# Varying a nanobody against a PTS EIIA domain

The target is a PTS EIIA type-1 domain-containing protein from Enterococcaceae, and the sequence here may cover just one domain of it. The site of interest consists mostly of loops, with some helix and strand, and mixes hydrophobic side chains with charged ones.

Target sequence: MFSLFKKKKAALHSPTTGTLIPLSKVSDPVFAEGMMGPGVAIEPSIAEIYSPVEGTITTVFPTKHAIGIKSKNGKEILLHIGIDTVELNGEGFDIQVKEGDKVSPDTLLVRVDHSLLKAKGKASTLMVLFPEEKDLPSVQERSVSAKEEIFSLD

Starting nanobody: EVQLVESGGGVVQPGGSLRLSCAASGFTLFNTLMSWVRQAPGKGPEWVSVINWARGDGYYADSVKGRFTISRDNSKNTLYLQMNSLRPEDTALYYCAKDVESINKGKFGISSQGTLVTVSS

Folding the sequences together gives this model.
């Protein structure tokens, strides 16, 4: 019983396998200059994208290129898949969740057809954004596996 | 069903002020970038300002920093651009846009039709 009443530590998990980079290294200033809030970026090497947190899906964008998540500790998160990918109008995104779904780092959110994105001239860079936050822990470029903890959100 | 309706354009003397409004409907503004874009005669589109709707933080092109202020009223789903110390080079068709894609590439999301601002003696 005791662990059910204790505050769980919240953590950000890598939503995919690839190369973790600081958000400031993304070439598009919308992301690099923090216009969507602070965050991290991952250059993906696999199609699968999992939830970066325990939480609830708040929004699946009609164009499927972005997913909103409210974490269990109350953080608003925007998962933005690729750059300029709204122009694909949902093509290349196989969404596995809907608004209201409860999710965890083990929950598959979407499969991305990276070859299609490349054929359409779109970068596949994945951004994990916190629109309401001012700052997050710094990250250094490194390899990450899907579901791997990146840093604490407490 | 996304609708953006702008207003507030007109003719003003150099040094004057105008306030543009953009009423939005048909979508949720939280987790959205909203922007003002302008197109001067004979030129391509130029972003002017963007706002992070959730935080209310504004970002500005160098040409307008210190003179223009972007803001929003969440209860009215309305975006504003306060333009002060206007110059003749600010003459352009001004429009608002949703879901800014890339400001370096001149690609802007869904946009309104525009309101003309003329700065002339």
């Amino acid at each position: 019983m005791f662990s059910l009443f204790k505050k769980k530590k919240a953590a950000l998990h890598s939503p995919t396998t690839g190369t973790l980079i600081p958000l400031s290294k993304v070439s598009d200033p919308v992301f690099a200059e923090g216009m969507m809030g602070p965050g991290v970026a991952i250059e993906p090497s696999i199609a699968e994208i999992y939830s970066p947190v325990e939480g609830t899906i708040t929004t699946v964008f009609p164009t499927k290129h972005a997913i909103g998540i409210k974490s269990k500790n109350g953080k608003e998160i925007l998962l933005h898949i690729g750059i300029d990918t709204v122009e694909l109008n949902g093509e290349g995104f196989d969404i596995q969740v809907k608004e209201g779904d409860k999710v965890s780092p083990d929950t598959l959110l979407v499969r991305v057809d990276h070859s299609l994105l490349k054929a359409k001239g779109k970068a596949s860079t994945l951004m994990v954004l916190f629109p309401e936050e001012k700052d997050l822990p710094s990250v250094q470029e490194r390899s990450v596996s899907a579901k791997e903890e990146i840093f604490s959100l407490d | 069903e996304v609708q953006l309706v702008e207003s507030g354009g007109g003719v003003v003397q150099p040094g004057g002020s105008l306030r543009l409004s953009c009423a939005a409907s048909g979508f949720t503004l939280f987790n959205t970038l909203m922007s003002w874009v302008r197109q001067a005669p004979g030129k391509g589109p130029e972003w002017v300002s963007v706002i992070n709707w959730a935080r209310g933080d504004g970002y500005y092109a160098d040409s307008v920093k210190g003179r223009f202020t972007i803001s929003r009223d969440n209860s009215k789903n309305t975006l504003y651009l306060q333009m002060n110390s206007l110059r003749p080079e600010d003459t352009a068709l001004y429009y608002c846009a949703k879901d800014v894609e890339s400001i370096n590439k001149g690609k802007f999301g869904i946009s309104s039709q525009g309101t003309l601002v003329t700065v002339s003696s």

All structures and outcomes described here come from computation, and none has been measured in an experiment. Numbering is sequential along each chain and follows no antibody scheme. Each trial mutates the best design so far, called the incumbent, and is compared with it. The starting nanobody has no reliably predicted position on the target.

## Trial 1: Y59F

What happens when binder Y59 loses its hydroxyl?

Result: Computed binding goes up, and Y59F is carried forward. The nanobody now takes a defined pose, with F59 against target G34 and M35. A purely hydrophobic ring probably suits the methionine and the exposed backbone of the glycine beside it.

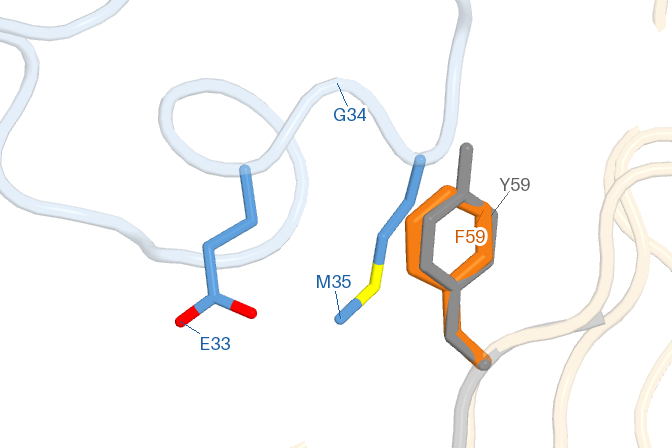
Y59F beside target E33, G34 and M35, with the old side chain gray, the new one orange and target residues blue. In every panel, a dashed line is a polar contact in that particular model; some don't hold up in repeat predictions, and the text doesn't count them.

## Trial 2: N31V and D99A

Can two polar binder residues become nonpolar?

Result: The pair underperforms in silico and is dropped. In the incumbent, N31 rests on target P131, while binder D99 has no consistent partner. The variant cannot be placed reliably, and either mutation could be responsible.

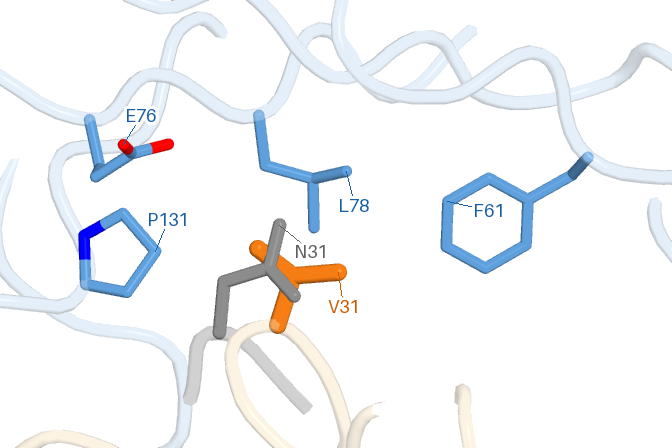
N31V near target F61, E76, L78 and P131.

## Trial 3: L33I

Does it matter where binder residue 33 branches?

Result: L33I is predicted to weaken binding, so leucine stays. L33 lies against target M35 and M36, whereas isoleucine leaves the pose uncertain. The two are alike in size and hydrophobicity, which suggests that shape matters here.

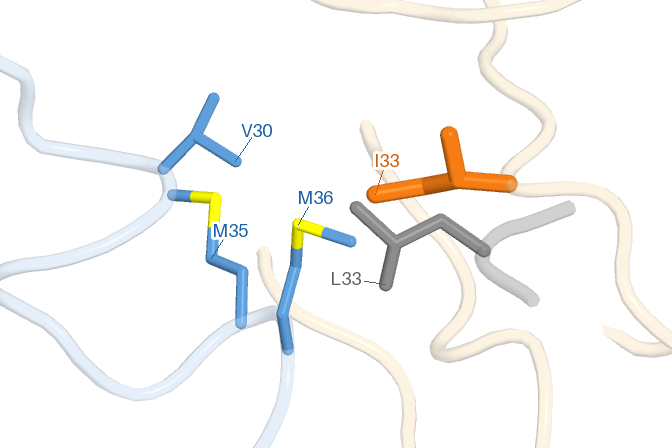
L33I with target V30, M35 and M36.

## Trial 4: A54V and S102Y

How does the binder respond when two small side chains grow?

Result: Computed binding drops sharply, and the incumbent stands. Binder A54 touches target P131, and binder S102 hydrogen-bonds to target D84. The variant has no dependable pose, perhaps because one or both replacements crowd the interface.

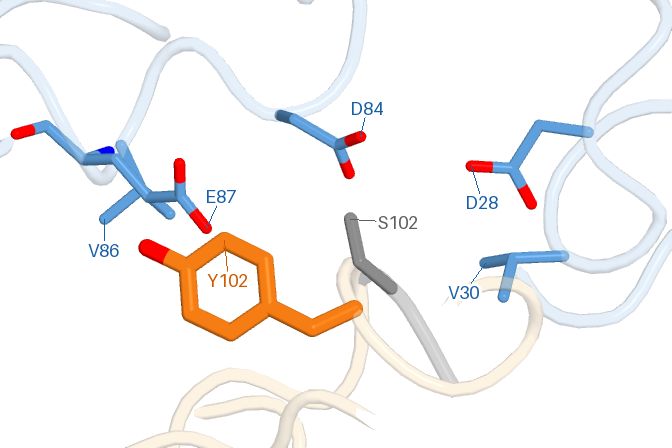
S102Y among target D28, V30, D84, V86 and E87.

## Trial 5: L29D and L33R

What if two binder leucines become charged?

Result: This is expected to be a much weaker binder and is set aside. Binder L29 only grazes target T59, but L33 sits on target M35 and M36. Putting a charge against those methionines may be why the pose becomes unclear, though L29D could contribute.

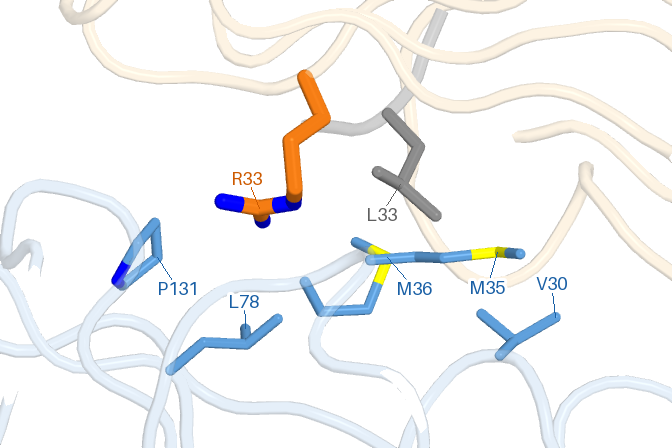
L33R near target V30, M35, M36, L78 and P131.

## Trial 6: R55Q and N104Q

Can glutamine serve at both binder positions?

Result: The mutations are expected to hurt, and neither is kept. Binder R55 lies along the target loop from P131 to K134, and binder N104 meets target P29. With one side chain neutralized and the other lengthened, no clear pose emerges to tell their effects apart.

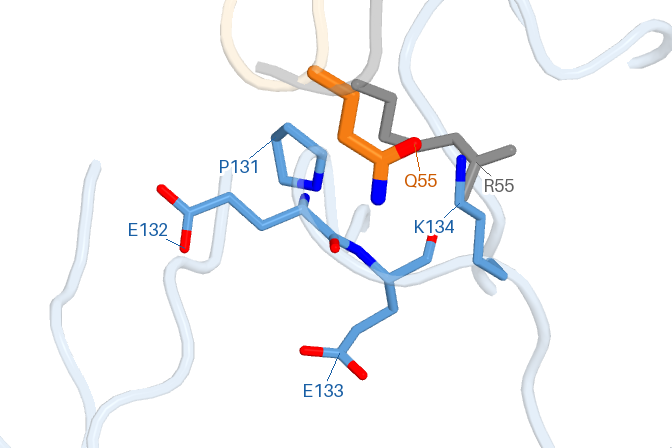
R55Q beside target P131, E132, E133 and K134.

## Trial 7: S102G

What does removing the side chain of binder S102 do?

Result: Computed binding goes down, so serine remains. Glycine cannot reproduce serine's side-chain hydrogen bond to target D84, and it makes the backbone more flexible. Either effect might explain why the variant's placement is uncertain.

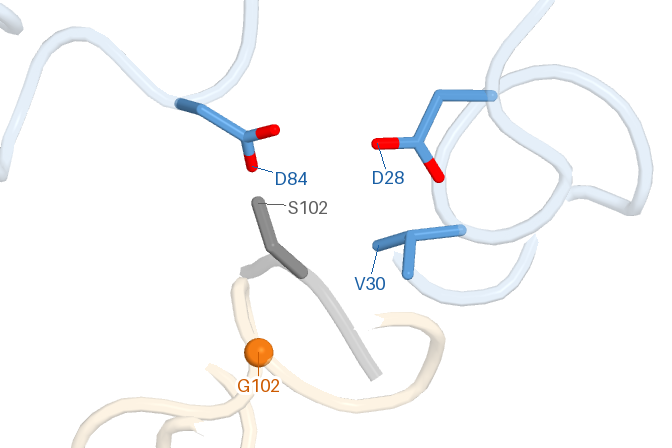
S102G with target D28, V30 and D84.

## Trial 8: F30G and N104S

How does the binder fare with smaller residues at 30 and 104?

Result: It outperforms the incumbent in silico by a wide margin, and both mutations are carried forward. Binder F30 only brushes target E132, and G30 has no regular contact. Binder N104 leans on target P29, whereas S104 hydrogen-bonds to target D28 through both backbone and side chain.

Elsewhere, binder W53 settles against target M36 and P131, and binder R55 comes near the similarly charged target K134. Binder E101 loses a hydrogen bond to target H80, and binder K105 loses a salt bridge to target D84. A serine hydroxyl and a backbone amide are natural partners for a carboxylate, so the bonds to D28 are a plausible cause, but neither mutation is tested alone.

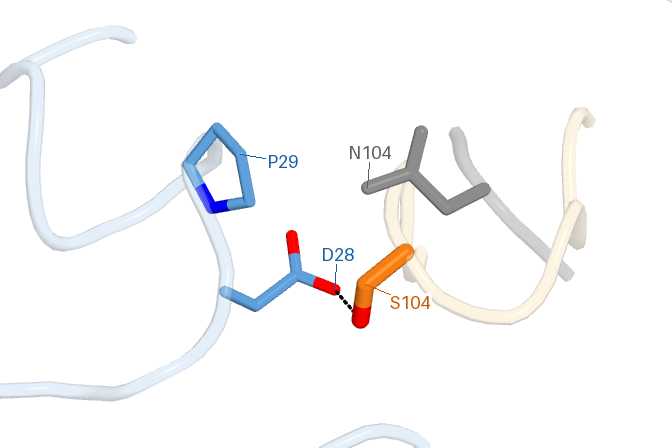
N104S beside target D28 and P29.

## Trial 9: R55N

Binder R55 sits near a target lysine, so what does a neutral asparagine do there?

Result: R55N is predicted to weaken binding greatly, and arginine stays. R55 rests against target E132 and K134. N55 keeps the K134 contact and hydrogen-bonds to the backbone of target E133, while binder D57 and K105 gain salt bridges to target K134 and D84, respectively. However, binder I103 and S104 lose their backbone hydrogen bonds to target D28, which may outweigh those gains.

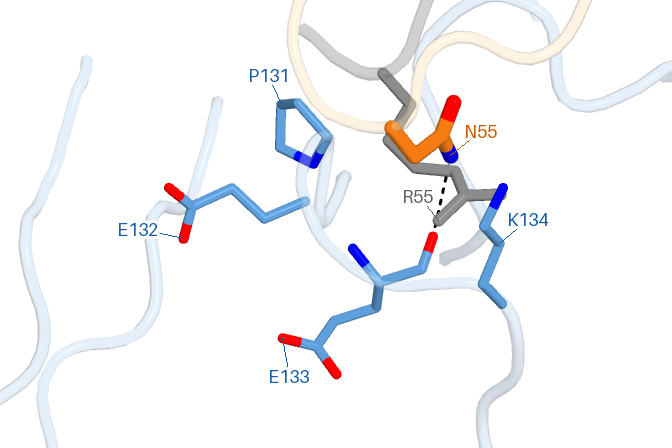
R55N with target P131, E132, E133 and K134.

## Trial 10: R55N and S104Q

What if R55N comes with a glutamine at binder position 104?

Result: Computed binding falls far below the incumbent's, and the pair is discarded. The mutations replace both the arginine lying on target E132 and K134 and the serine bonded to target D28, leaving no trustworthy pose. R55N is already costly alone, so the share due to S104Q is unknown.

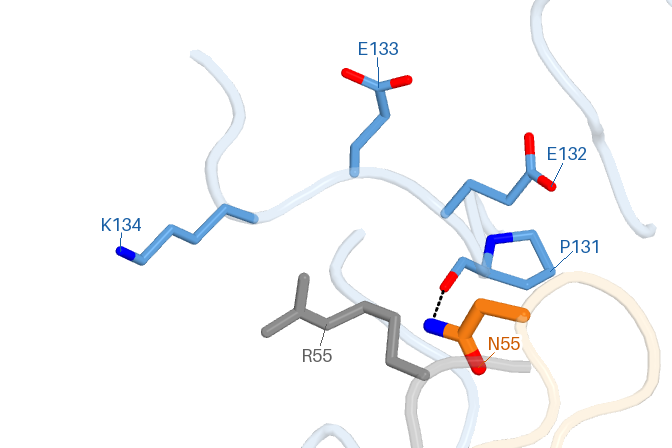
R55N against the target stretch from P131 to K134.

## Trial 11: A54W and S102H

How do aromatic rings fare at binder positions 54 and 102?

Result: They are expected to hurt considerably and are not kept. In the incumbent, A54 fits against target P131 and E132, and S102 now hydrogen-bonds to target D28. The variant's pose is unresolved, possibly because at least one ring lacks room.

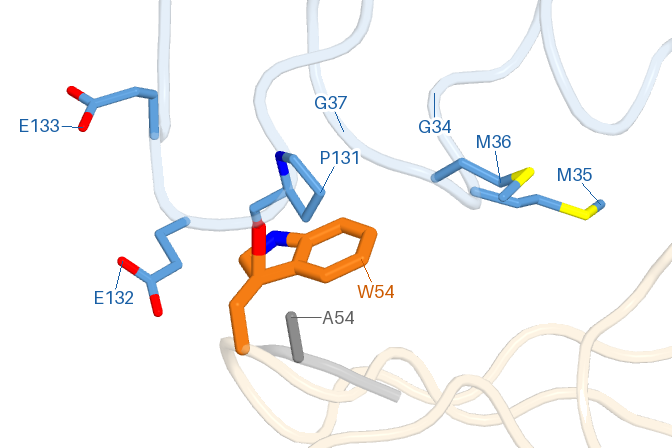
A54W with target G34 to G37 and P131 to E133.

## Trial 12: F59K and K105L

What if the binder gains a lysine at 59 and gives one up at 105?

Result: The variant underperforms badly in silico, leaving the incumbent in place. Binder F59 covers target G34 and M35, while binder K105 only skims target D28, D84 and G121. No reliable pose remains. Trading the ring for a charge seems the likelier cause, although this trial cannot isolate it.

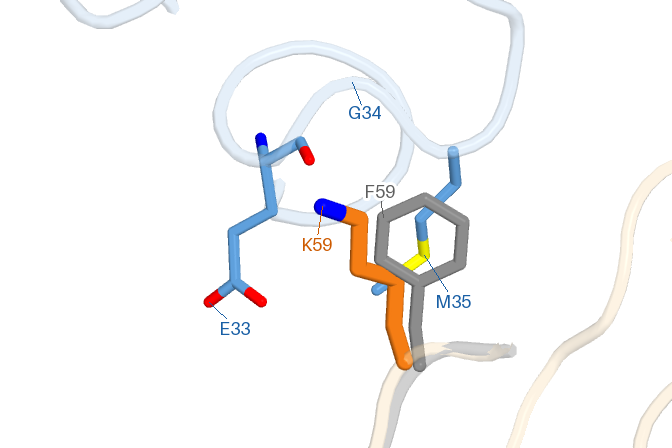
F59K, laid onto the earlier design's pose, near target E33, G34 and M35.

## Trial 13: T32H and K107R

What comes of histidine at binder position 32 and arginine at 107?

Result: Together they are predicted to strengthen binding, and both join the incumbent. Neither T32 nor H32 makes a persistent target contact. Binder K107 forms a salt bridge with target E87, while R107 bridges both E87 and D84 and lies against D84, despite the nearby positive charge of target K122.

Binder S102 also gains contact with target D84, and binder K105 hydrogen-bonds to the backbone of target G121. Arginine's broad guanidinium group may be well suited to spanning neighboring acids, but an indirect effect of T32H remains possible.

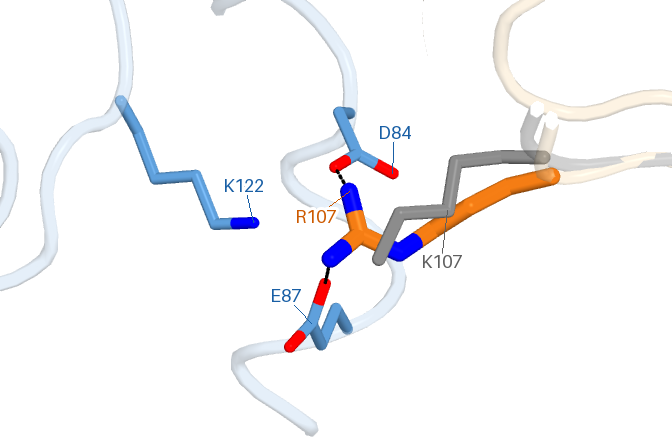
K107R with target D84, E87 and K122.

## Trial 14: F59D

Can aspartate stand in for binder F59?

Result: F59D is expected to be a far weaker binder, so phenylalanine is retained. The ring that covers target G34 and M35 is gone, and the pose becomes doubtful. A short, charged side chain probably offers this patch too little hydrophobic surface.

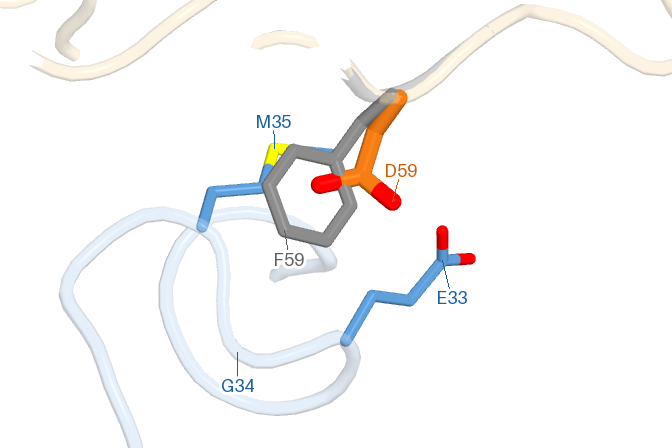
F59D, laid onto the earlier design's pose, beside target E33, G34 and M35.

## Trial 15: V50A and F59Y

What if binder V50 shrinks while tyrosine returns to 59?

Result: Computed binding goes down steeply, and neither mutation survives. V50 presses on target M35, which A50 scarcely reaches. Y59 keeps the ring's contacts with target G34 and M35 and adds a hydrogen bond to the G34 backbone.

Binder L33 gains contact with target M35, and binder E101 bonds to target H65 and H80, but binder K105 and R107 no longer nestle against target D84. Looser packing may cost more than the new hydrogen bonds return, though the two mutations cannot be separated.

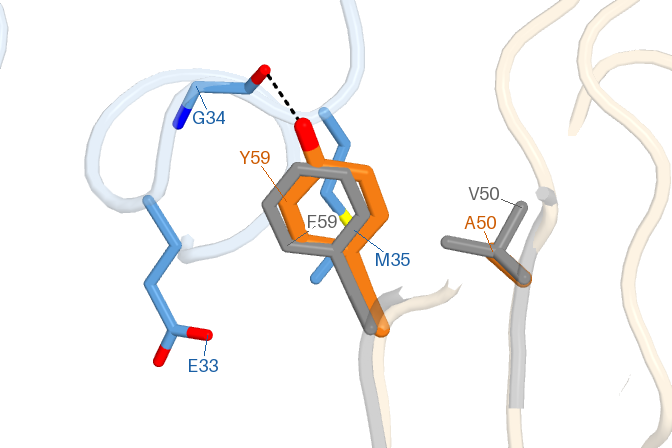
F59Y and V50A near target E33, G34 and M35.

## Trial 16: S102V

How does valine compare with serine at binder position 102?

Result: Valine underperforms heavily in silico, and serine stays. V102 still touches target D28 and D84 but has no hydroxyl to bond with D28. A nonpolar group between carboxylates is likely a poor match.

The surroundings also shift. Binder E101 trades contact with target V86 for hydrogen bonds to target H65 and H80. Binder K105 swaps its bond to target G121 for a salt bridge with target D84, against which binder R107 loses its close fit.

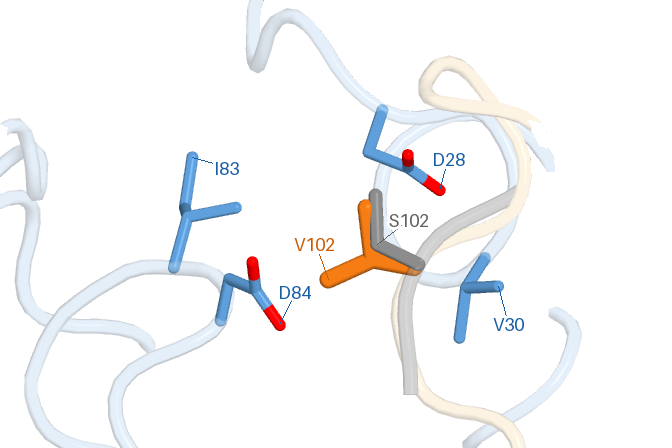
S102V among target D28, V30, I83 and D84.

## Trial 17: W53V and K105H

What follows when binder W53 becomes valine and K105 becomes histidine?

Result: The pair is predicted to weaken binding substantially and is dropped. W53 spans target M36, L78 and P131. K105 touches target D84 and bonds to the backbone of target G121, near the positive K122. Valine is probably too small to cover the tryptophan's patch, but the variant has no settled pose and K105H may also matter.

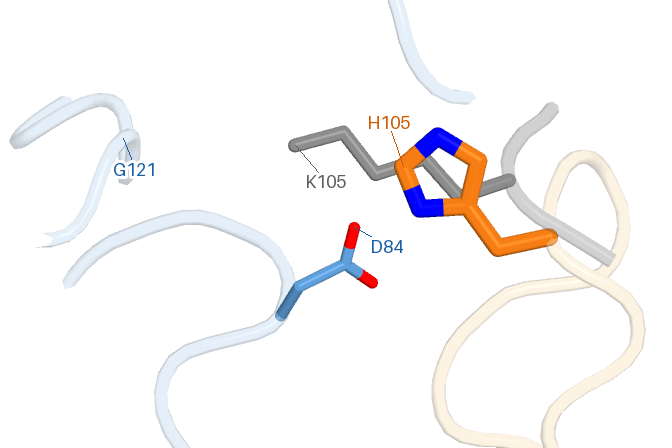
K105H beside target D84 and G121.

## Trial 18: I103P

What does proline do at binder position 103?

Result: I103P is expected to hurt a great deal, so isoleucine remains. I103 lies across target P29, V30 and M35 and donates a backbone hydrogen bond to target D28. Proline lacks the necessary amide hydrogen and keeps only the V30 contact.

Binder S102 switches its hydrogen bond from target D28 to E87, and binder S104 bonds to target D84. Binder K105 leaves target G121 for a salt bridge with E87, and binder R107 loses its packing against target D84. These new partners apparently do not compensate.

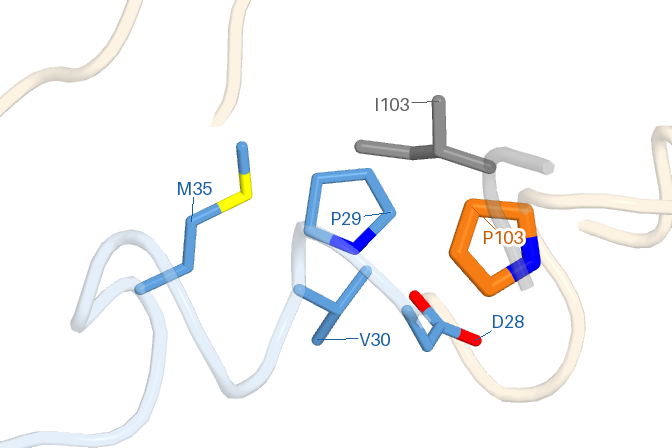
I103P with target D28, P29, V30 and M35.

## The final design: F30G, T32H, Y59F, N104S and K107R

The incumbent from trial 13 is the best of the series, and its computed binding is far above that of the start.

Final nanobody: EVQLVESGGGVVQPGGSLRLSCAASGFTLGNHLMSWVRQAPGKGPEWVSVINWARGDGFYADSVKGRFTISRDNSKNTLYLQMNSLRPEDTALYYCAKDVESISKGRFGISSQGTLVTVSS

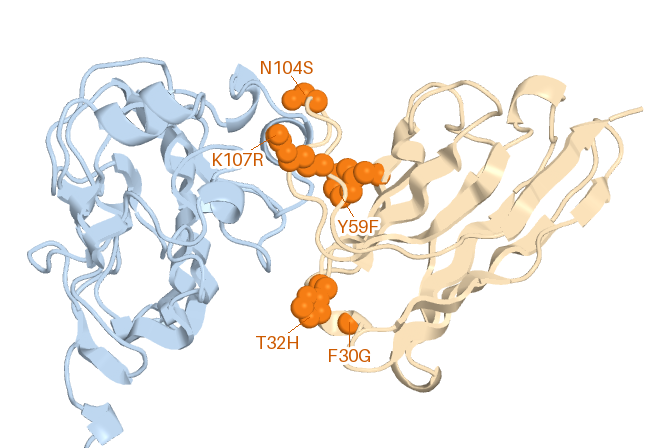
The whole final complex, with the target pale blue, the binder pale orange and side chains that differ from the start as orange spheres.

## What this target wants from a binder

The predictions favor close hydrophobic cover around target M35 and M36. Binder W47, V50, F59 and I103 surround M35, and binder N52 hydrogen-bonds to its backbone. Binder L33 and W53 meet M36, with W53 extending to target L78 and P131. Single mutations support phenylalanine over tyrosine or aspartate at 59, and leucine over isoleucine at 33.

At target D28, they favor hydrogen-bond donors: small hydroxyl side chains at binder 102 and 104, and free backbone amides at 103 and 104. Target D84 and E87 pair with binder R107. Along the target loop from P131 to K134, the preferred design has a small A54 and a long R55, despite the neighboring lysine. Support for A54, S104 and R107 comes only from paired mutations and is less certain.

The predictions argue against proline at binder 103, glycine or valine at 102, asparagine at 55 and aspartate at 59. More tentatively, they disfavor extra bulk at 54 or 102 and positive charge against the target methionines. Added hydrogen bonds or salt bridges are not enough by themselves, since several variants gain them while computed binding falls.